Client: The target is a helix-turn-helix domain protein from Pseudomonadota: MIPERLKTARKKRHYTQELLAIKAGIDESTASSRISQYENGYSVPSYQLMQKIASILQIPTCYFYCDDEELADYLINYYRR

The starting antibody Fv, numbered sequentially along each chain, is: VH: QVQLKESGPGLVAPSQSLSITCTVSGFFGDDVFVNWVRQPPGKGLEWLGMIDDDGDTDYNSALKSRLSISKDNSKSQVFLKMNSLHTDDTARYYCARTNKGEFEYWGQGTTLTVSS VL: DIQMTQSPASLSASVGETVTITCRASGNSNQFLAWYQQKQGKSPQLLVYYSGKLEDGVPSRFSGSGSGTQYSLKINSLQPEDFGSYYCQHGYDIPYTFGGGTKLEIK

Modelled complex:
Amino acid sequence: MIPERLKTARKKRHYTQELLAIKAGIDESTASSRISQYENGYSVPSYQLMQKIASILQIPTCYFYCDDEELADYLINYYRR
Amino acid sequence: QVQLKESGPGLVAPSQSLSITCTVSGFFGDDVFVNWVRQPPGKGLEWLGMIDDDGDTDYNSALKSRLSISKDNSKSQVFLKMNSLHTDDTARYYCARTNKGEFEYWGQGTTLTVSS
Amino acid sequence: DIQMTQSPASLSASVGETVTITCRASGNSNQFLAWYQQKQGKSPQLLVYYSGKLEDGVPSRFSGSGSGTQYSLKINSLQPEDFGSYYCQHGYDIPYTFGGGTKLEIK
């Protein structure tokens, strides 16, 4: 999972870390710390959790794993069609 | 302790511009948004726009062409600018903080009157 | 954008009565629905967030409920300090939108 893409996509939706976590069903007591850890690369979400986050952000899950920058741009534009 | 306080000109002529300052404390470096909300006399609340910790903004679409929100982190201040004022812009203007979709903290508000 | 239809617009009640205020959202708010009290001349104050969670320091006679597009605020055993205006607010996505308000007056 590419942490910088999570942060960028979250901020594009105008979500705080805590708001995104709560939407994804993360327990409120750990909500902001878990998203912060993912965005800083300290820990990695499970694939199932990342699918849920991607759905909330309206971005294809594979975008967060795609090393090819040109392909990642196509993936983002696919949803905007 | 989280606090917000608005200051503004009070009275402005039509067609002029408004600038209101929100001075914030108690959430330096937090991942939260500062919002502007207004309330015309005797009427309800209207969200105007927001600014995040990085300075990214979004606006009420009906007012977007006339609004600008900015900030100065060194002074802990958020600014609302509104151009081409009408008498209908007469209202109490609030700044307020969100992090989870609710406004937990509000300033006291500042009244703007737009009159000849 | 989600519009909030709040009812009633005004309500008269006596101290000790129980009242209910409702909000209907034009689309699913996913329980990201807040309620505010505003006393005359004052800033709004958060009462309830996430549909039914009470803000710290809010008396337990206030309760919120609802999901999807239908939400309500219930005030049990009204006290003199409860008279004022009440607003619901959609908070799932920007733009944040408010209901038209309910003015709660002493009968």
């Amino acid at each position: 999972m590419i942490p910088e893409r999570l942060k960028t996509a979250r901020k594009k939706r105008h979500y705080t870390q805590e708001l995104l976590a709560i939407k994804a069903g993360i327990d409120e007591s750990t909500a902001s710390s878990r998203i912060s850890q993912y965005e800083n690369g300290y820990s990695v979400p499970s694939y199932q959790l990342m699918q849920k986050i991607a759905s909330i952000l309206q971005i294809p899950t594979c975008y967060f794993y795609c090393d090819d920058e040109e392909l990642a741009d196509y993936l983002i534009n696919y949803y905007r069609r | 302790q989280v606090q917000l306080k608005e200051s503004g000109p009070g009275l402005v002529a039509p067609s002029q511009s408004l600038s209101i300052t929100c001075t914030v404390s108690g959430f330096f470096g937090d991942d939260v948004f500062v919002n502007w909300v207004r309330q015309p006399p005797g009427k309800g609340l209207e969200w105007l726009g927001m600014i995040d910790d990085d300075g990214d903004t979004d606006y009420n679409s009906a007012l977007k062409s006339r609004l600008s929100i900015s900030k100065d982190n060194s002074k802990s201040q958020v600014f609302l600018k509104m151009n081409s004022l009408h008498t209908d812009d007469t209202a109490r203007y609030y700044c307020a903080r969100t992090n989870k979709g609710e406004f937990e903290y509000w300033g006291q508000g500042t009244t703007l009157t737009v009159s000849s | 954008d989600i519009q909030m239809t709040q009812s009633p617009a005004s309500l008269s009640a006596s101290v000790g009565e129980t009242v209910t205020i409702t909000c209907r959202a034009s689309g699913n708010s996913n329980q990201f629905l807040a309620w505010y009290q505003q006393k005359q001349g004052k800033s709004p104050q958060l009462l309830v967030y996430y549909s039914g969670k009470l803000e710290d320091g809010v008396p337990s006679r206030f309760s919120g409920s609802g999901s999807g597009t239908q939400y309500s605020l219930k005030i049990n055993s009204l006290q003199p300090e409860d008279f004022g205006s009440y607003y619901c607010q959609h908070g799932y996505d920007i733009p944040y939108t408010f209901g038209g308000g309910t003015k709660l007056e002493i009968k």

Consultant: The structures and binding effects discussed here come from prediction, not measurement.

Client: Would a mutant with HC D31L, HC N99Y and LC Y92L outcompete the starting design, our baseline?

Consultant: No, it is predicted to lose badly. In the baseline, HC D31 forms a salt bridge with target R10, HC N99 hydrogen-bonds to target T16 and E18, and LC Y92 lies against target K23. Leucine cannot form that salt bridge, but the mutant has no reliable pose to show which replacement matters.

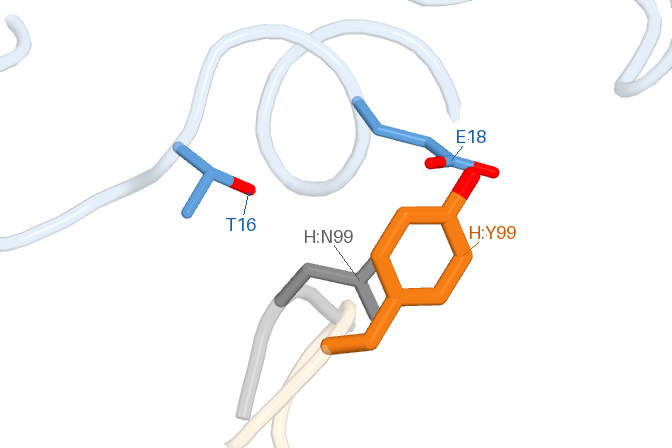
HC N99Y near target T16 and E18, overlaid on the earlier pose, with the old side chain gray, the new one orange and target residues blue. Dashes in these pictures mark polar contacts in a single prediction; only those that persist from model to model count as bonds in the text.

Client: HC V32Y, HC N99D and LC F32Y: keep or toss?

Consultant: Toss; predicted binding worsens sharply. HC V32 only grazes the target, while LC F32 rests on target L19, I22 and K23. The new contacts are uncertain, though aspartate at HC 99 could repel target E18.

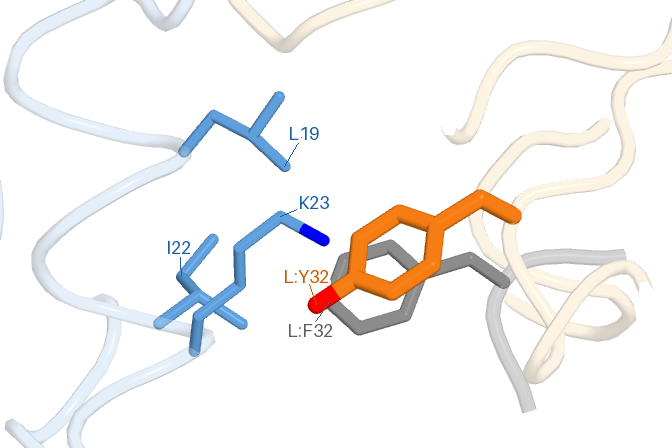
LC F32Y with target L19, I22 and K23.

Client: Tell me whether HC M50N with LC D93S gains or loses affinity.

Consultant: It loses a great deal of predicted affinity. HC M50 packs against target H14, and LC D93 pairs with target R13 and hydrogen-bonds to Y15. No dependable pose emerges; losing either the nonpolar contact or the charge could be responsible.

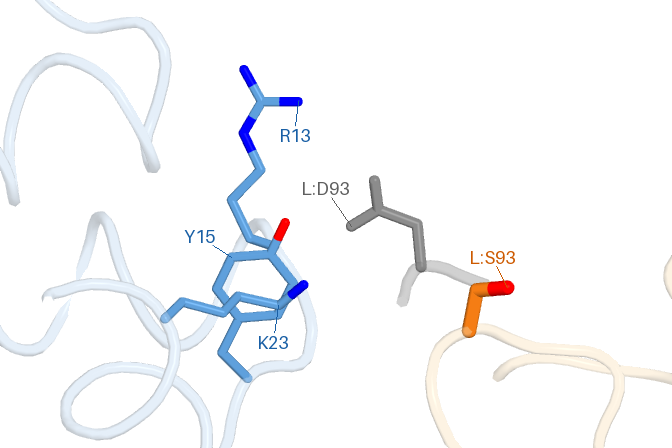
LC D93S with target R13, Y15 and K23.

Client: Does the mutant with HC D52N, HC N99Y and LC F32M bind less well than the baseline?

Consultant: Yes, less well in the model. HC N52 trades a salt bridge with target K11 for a hydrogen bond to its backbone and contact with H14. HC Y99 keeps the backbone bond to target T16 but loses E18. LC M32 still covers target L19 and I22, but not K23. New salt bridges elsewhere apparently fail to compensate.

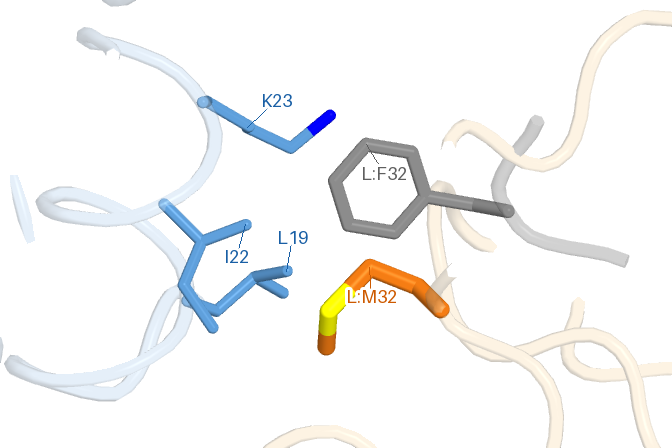
LC F32M with target L19, I22 and K23.

Client: Would HC D31S, HC F33I, HC D54E and LC I94T together outcompete the baseline?

Consultant: No, they are expected to fall far behind. HC F33 spans target H14, Y15 and T16, LC I94 also touches H14, and HC D54 pairs with target K11. The mutant's placement is unresolved, but smaller side chains may cover H14 poorly, and serine removes the charge facing R10.

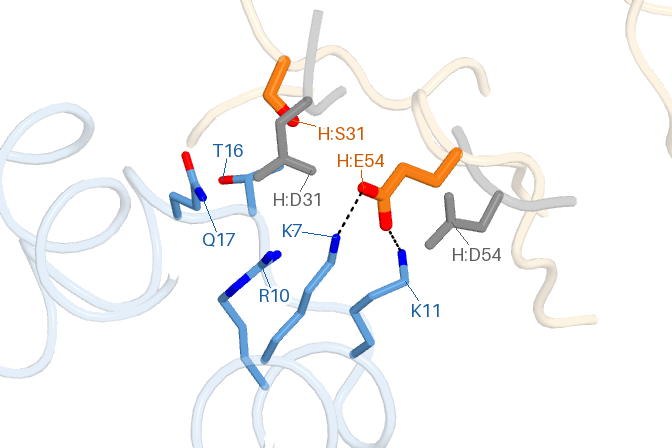
HC D31S and HC D54E with target K7, R10, K11, T16 and Q17.

Client: Keep or toss HC F33L, HC N99R and LC D93N?

Consultant: Toss; modelled binding is much worse. The mutant gives up the aromatic ring over the target's H14–T16 loop and the charge facing target R13. Arginine might seem suited to target E18, but no trustworthy pose supports that pairing.

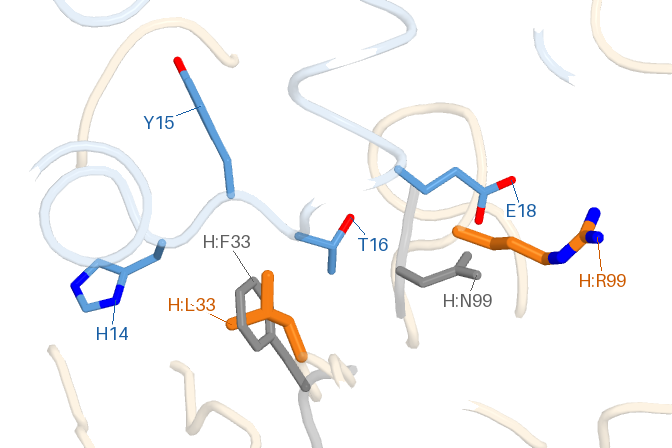
HC N99R and HC F33L with target H14, Y15, T16 and E18.

Client: Does affinity rise or fall with HC D31S, HC D58R, HC N99D and LC Y49N?

Consultant: It is predicted to fall steeply. HC D58 hydrogen-bonds to target H14, while framework residue LC Y49 just brushes target E28. The new arrangement is unclear, but removing acids and adding arginine plausibly suits this basic face of the target poorly.

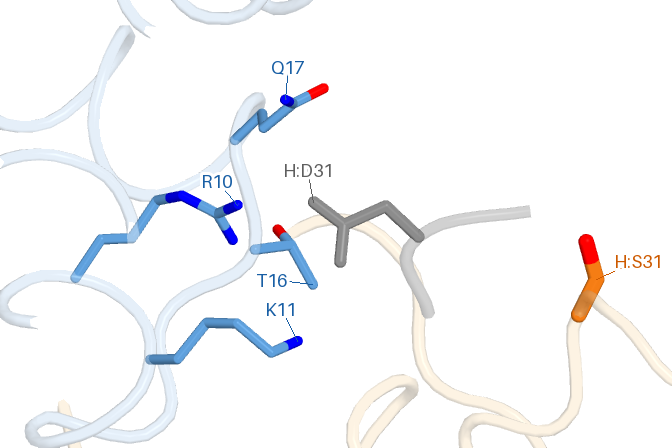
HC D31S overlaid on the earlier pose, with target R10, K11, T16 and Q17.

Client: Does HC F33R with HC T57L bind less well than the baseline?

Consultant: Yes, far less well by prediction, and without a settled pose. HC T57 hardly reaches target H14, so I suspect the loss of the HC F33 ring against H14, Y15 and T16. Isoleucine, leucine and arginine there all appear in losing mutants, though never alone.

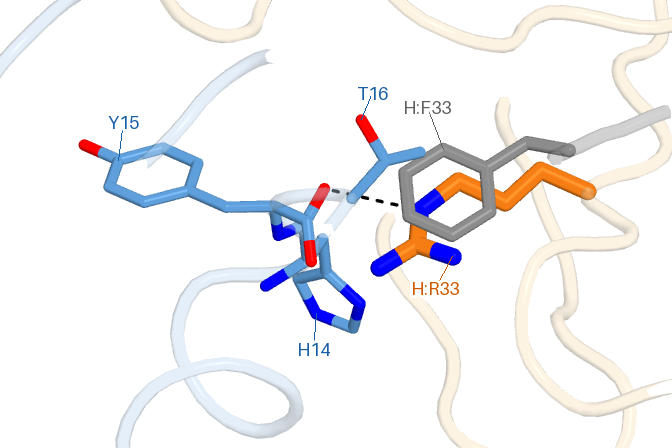
HC F33R with target H14, Y15 and T16.

Client: Would HC G29S, HC N99E and HC K100S beat the baseline?

Consultant: No, the prediction has them losing. HC G29 has no stable contact, but HC K100 forms salt bridges with target E18 and E28 and leans on I22. Removing that charge while adding an acid near E18 could be unfavorable, although the mutant's pose is uncertain.

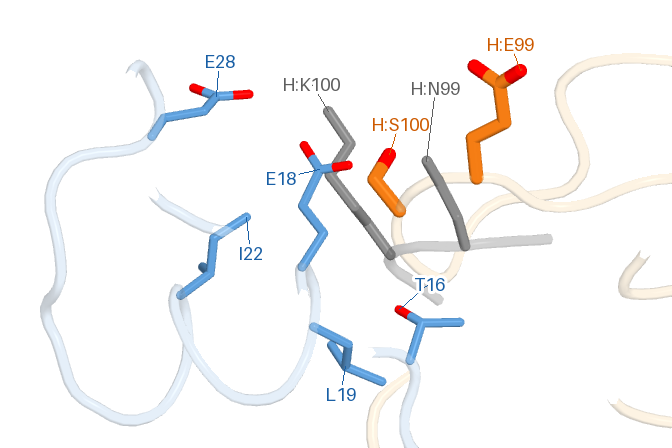
HC K100S and HC N99E overlaid on the earlier pose, with target T16, E18, L19, I22 and E28.

Client: HC D31L and LC Y49Q: keep or toss?

Consultant: Toss; computed binding drops heavily. LC Y49 contributes little contact, whereas HC D31 engages target R10, T16 and the backbone of Q17. With no reliable pose, I can only infer that losing the aspartate's polar interactions is the larger cost.

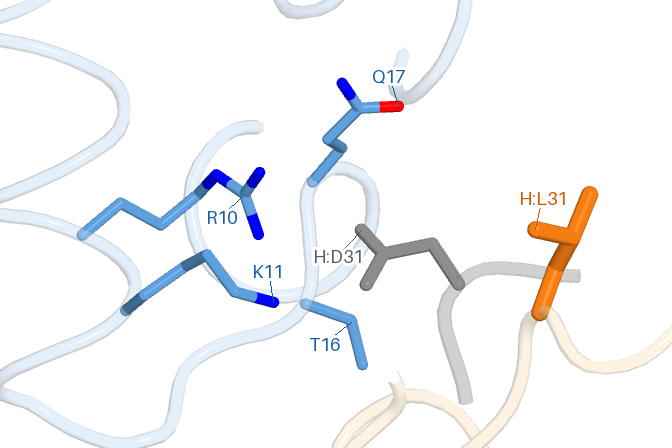
HC D31L overlaid on the earlier pose, with target R10, K11, T16 and Q17.

Client: Tell me whether HC N99S with LC N30D gains or loses affinity.

Consultant: It gains predicted affinity and becomes the baseline. Like asparagine, HC S99 bonds to target T16 through its backbone and also to E18. LC 30 has no lasting contact before or after, so the contacts leave the gain unexplained. A small neutral residue may fit HC 99 better than the bulky or charged ones seen earlier.

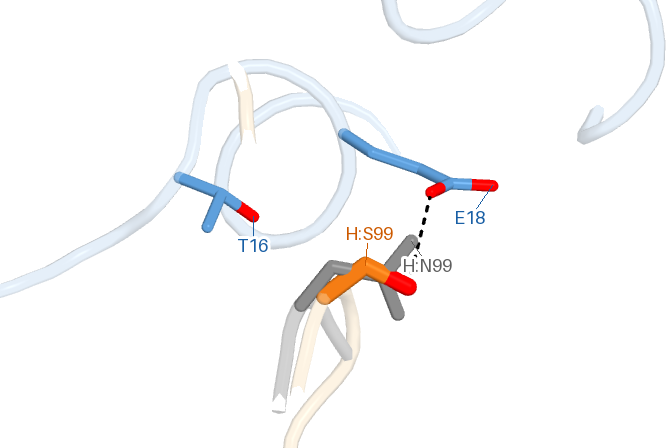
HC N99S with target T16 and E18.

Client: Does adding HC G101A, LC F32E and LC Y49W make it bind less well?

Consultant: No, it is predicted to bind better, and all three replacements join the baseline. LC E32 leaves target L19 and I22 but forms a salt bridge with K23, while the larger ring of LC W49 reaches I22. HC 101 stays out of contact. HC D54 and HC D56 gain salt bridges to target K7 and K11, respectively, while LC K53 loses its pairing with target E28. Matching the lysine's charge while still covering I22 may explain the gain.

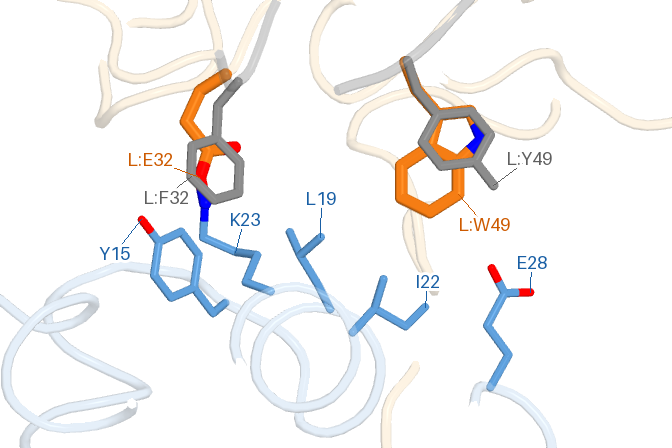
LC F32E and LC Y49W with target Y15, L19, I22, K23 and E28, the old binder overlaid on the new pose.

Client: Would HC T98I, HC F103M and LC G52N outcompete that baseline?

Consultant: No, they are expected to lose. HC 98 only skims target T16 either way, and the other positions make no steady contact. The effect may be indirect: HC D31 gains a salt bridge to target R10 but loses its hold on T16 and Q17.

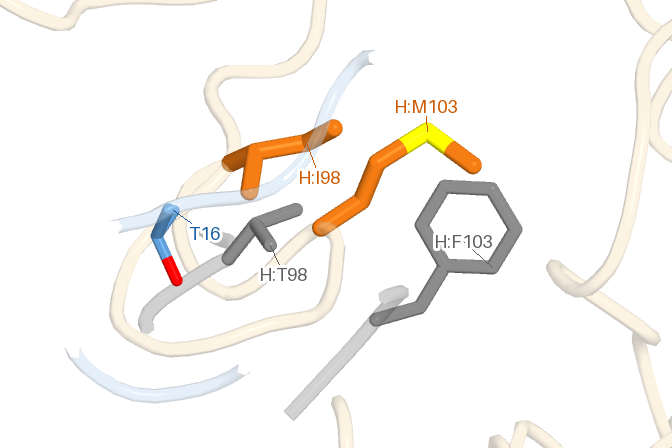
HC T98I and HC F103M with target T16.

Client: Keep or toss HC D31T with HC K100Y?

Consultant: Toss; predicted binding is far weaker. In this baseline, HC D31 packs against target T16 and Q17 and hydrogen-bonds to S32 and the backbone of Q17 and E18, despite E18's nearby negative charge. Threonine makes only a hydrogen bond to R10. HC Y100 touches target E18 but loses I22, and salt bridges shift elsewhere. Either replacement could be costly.

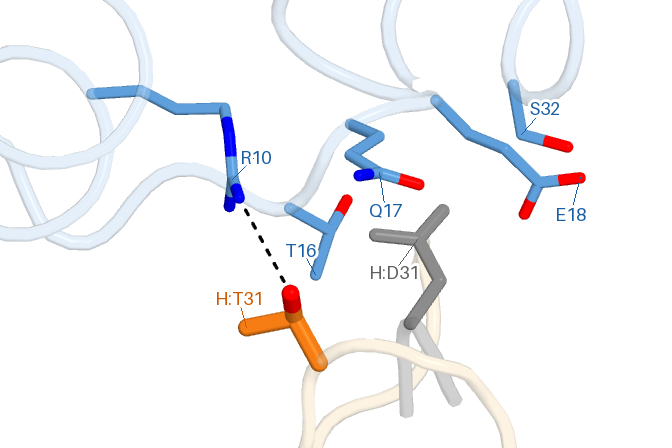
HC D31T with target R10, T16, Q17, E18 and S32.

Client: Is affinity gained or lost with HC F28L, LC S29I, LC Y50E and LC E55A?

Consultant: Gained, according to the prediction, so all four stay. LC Y50 packs against target K23, whereas glutamate forms a salt bridge with it. The other positions have no steady contact before or after. A second acid at K23 is the likeliest explanation, though it is not isolated.

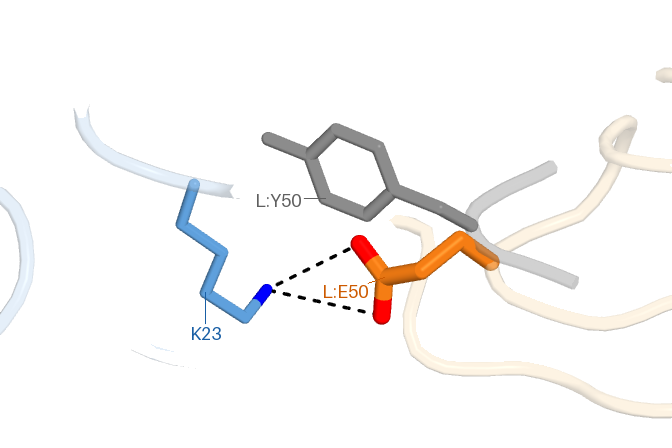
LC Y50E with target K23.

Client: Which design is best overall?

Consultant: This latest mutant, predicted to bind far better than the start, with a confidently modelled interface. It carries HC F28L, N99S and G101A, plus LC S29I, N30D, F32E, Y49W, Y50E and E55A: VH: QVQLKESGPGLVAPSQSLSITCTVSGFLGDDVFVNWVRQPPGKGLEWLGMIDDDGDTDYNSALKSRLSISKDNSKSQVFLKMNSLHTDDTARYYCARTSKAEFEYWGQGTTLTVSS VL: DIQMTQSPASLSASVGETVTITCRASGNIDQELAWYQQKQGKSPQLLVWESGKLADGVPSRFSGSGSGTQYSLKINSLQPEDFGSYYCQHGYDIPYTFGGGTKLEIK

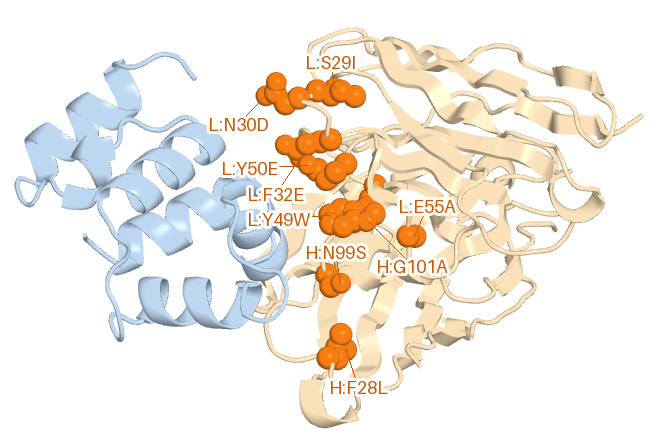
The final complex, with the target pale blue, the binder pale orange and side chains that differ from the start as orange spheres.

Client: What does this target want from a binder?

Consultant: The predictions favor acids facing its basic residues: HC D52, D54 and D56 around target K7 and K11, and LC E32 and E50 at target K23, with LC E32 also reaching R13 and Y15. They favor nonpolar cover for target H14 from HC F33, HC M50 and LC I94, alongside a hydrogen bond from HC D58, and LC W49 against target I22.

Around target T16 to E18, they favor aspartate at HC 31, a small neutral residue at HC 99, and lysine at HC 100, which also pairs with target E28. They argue against removing the HC F33 ring, neutralizing the interface acids, or making HC 99 bulky or charged. Since every mutant combines replacements, each preference remains an inference.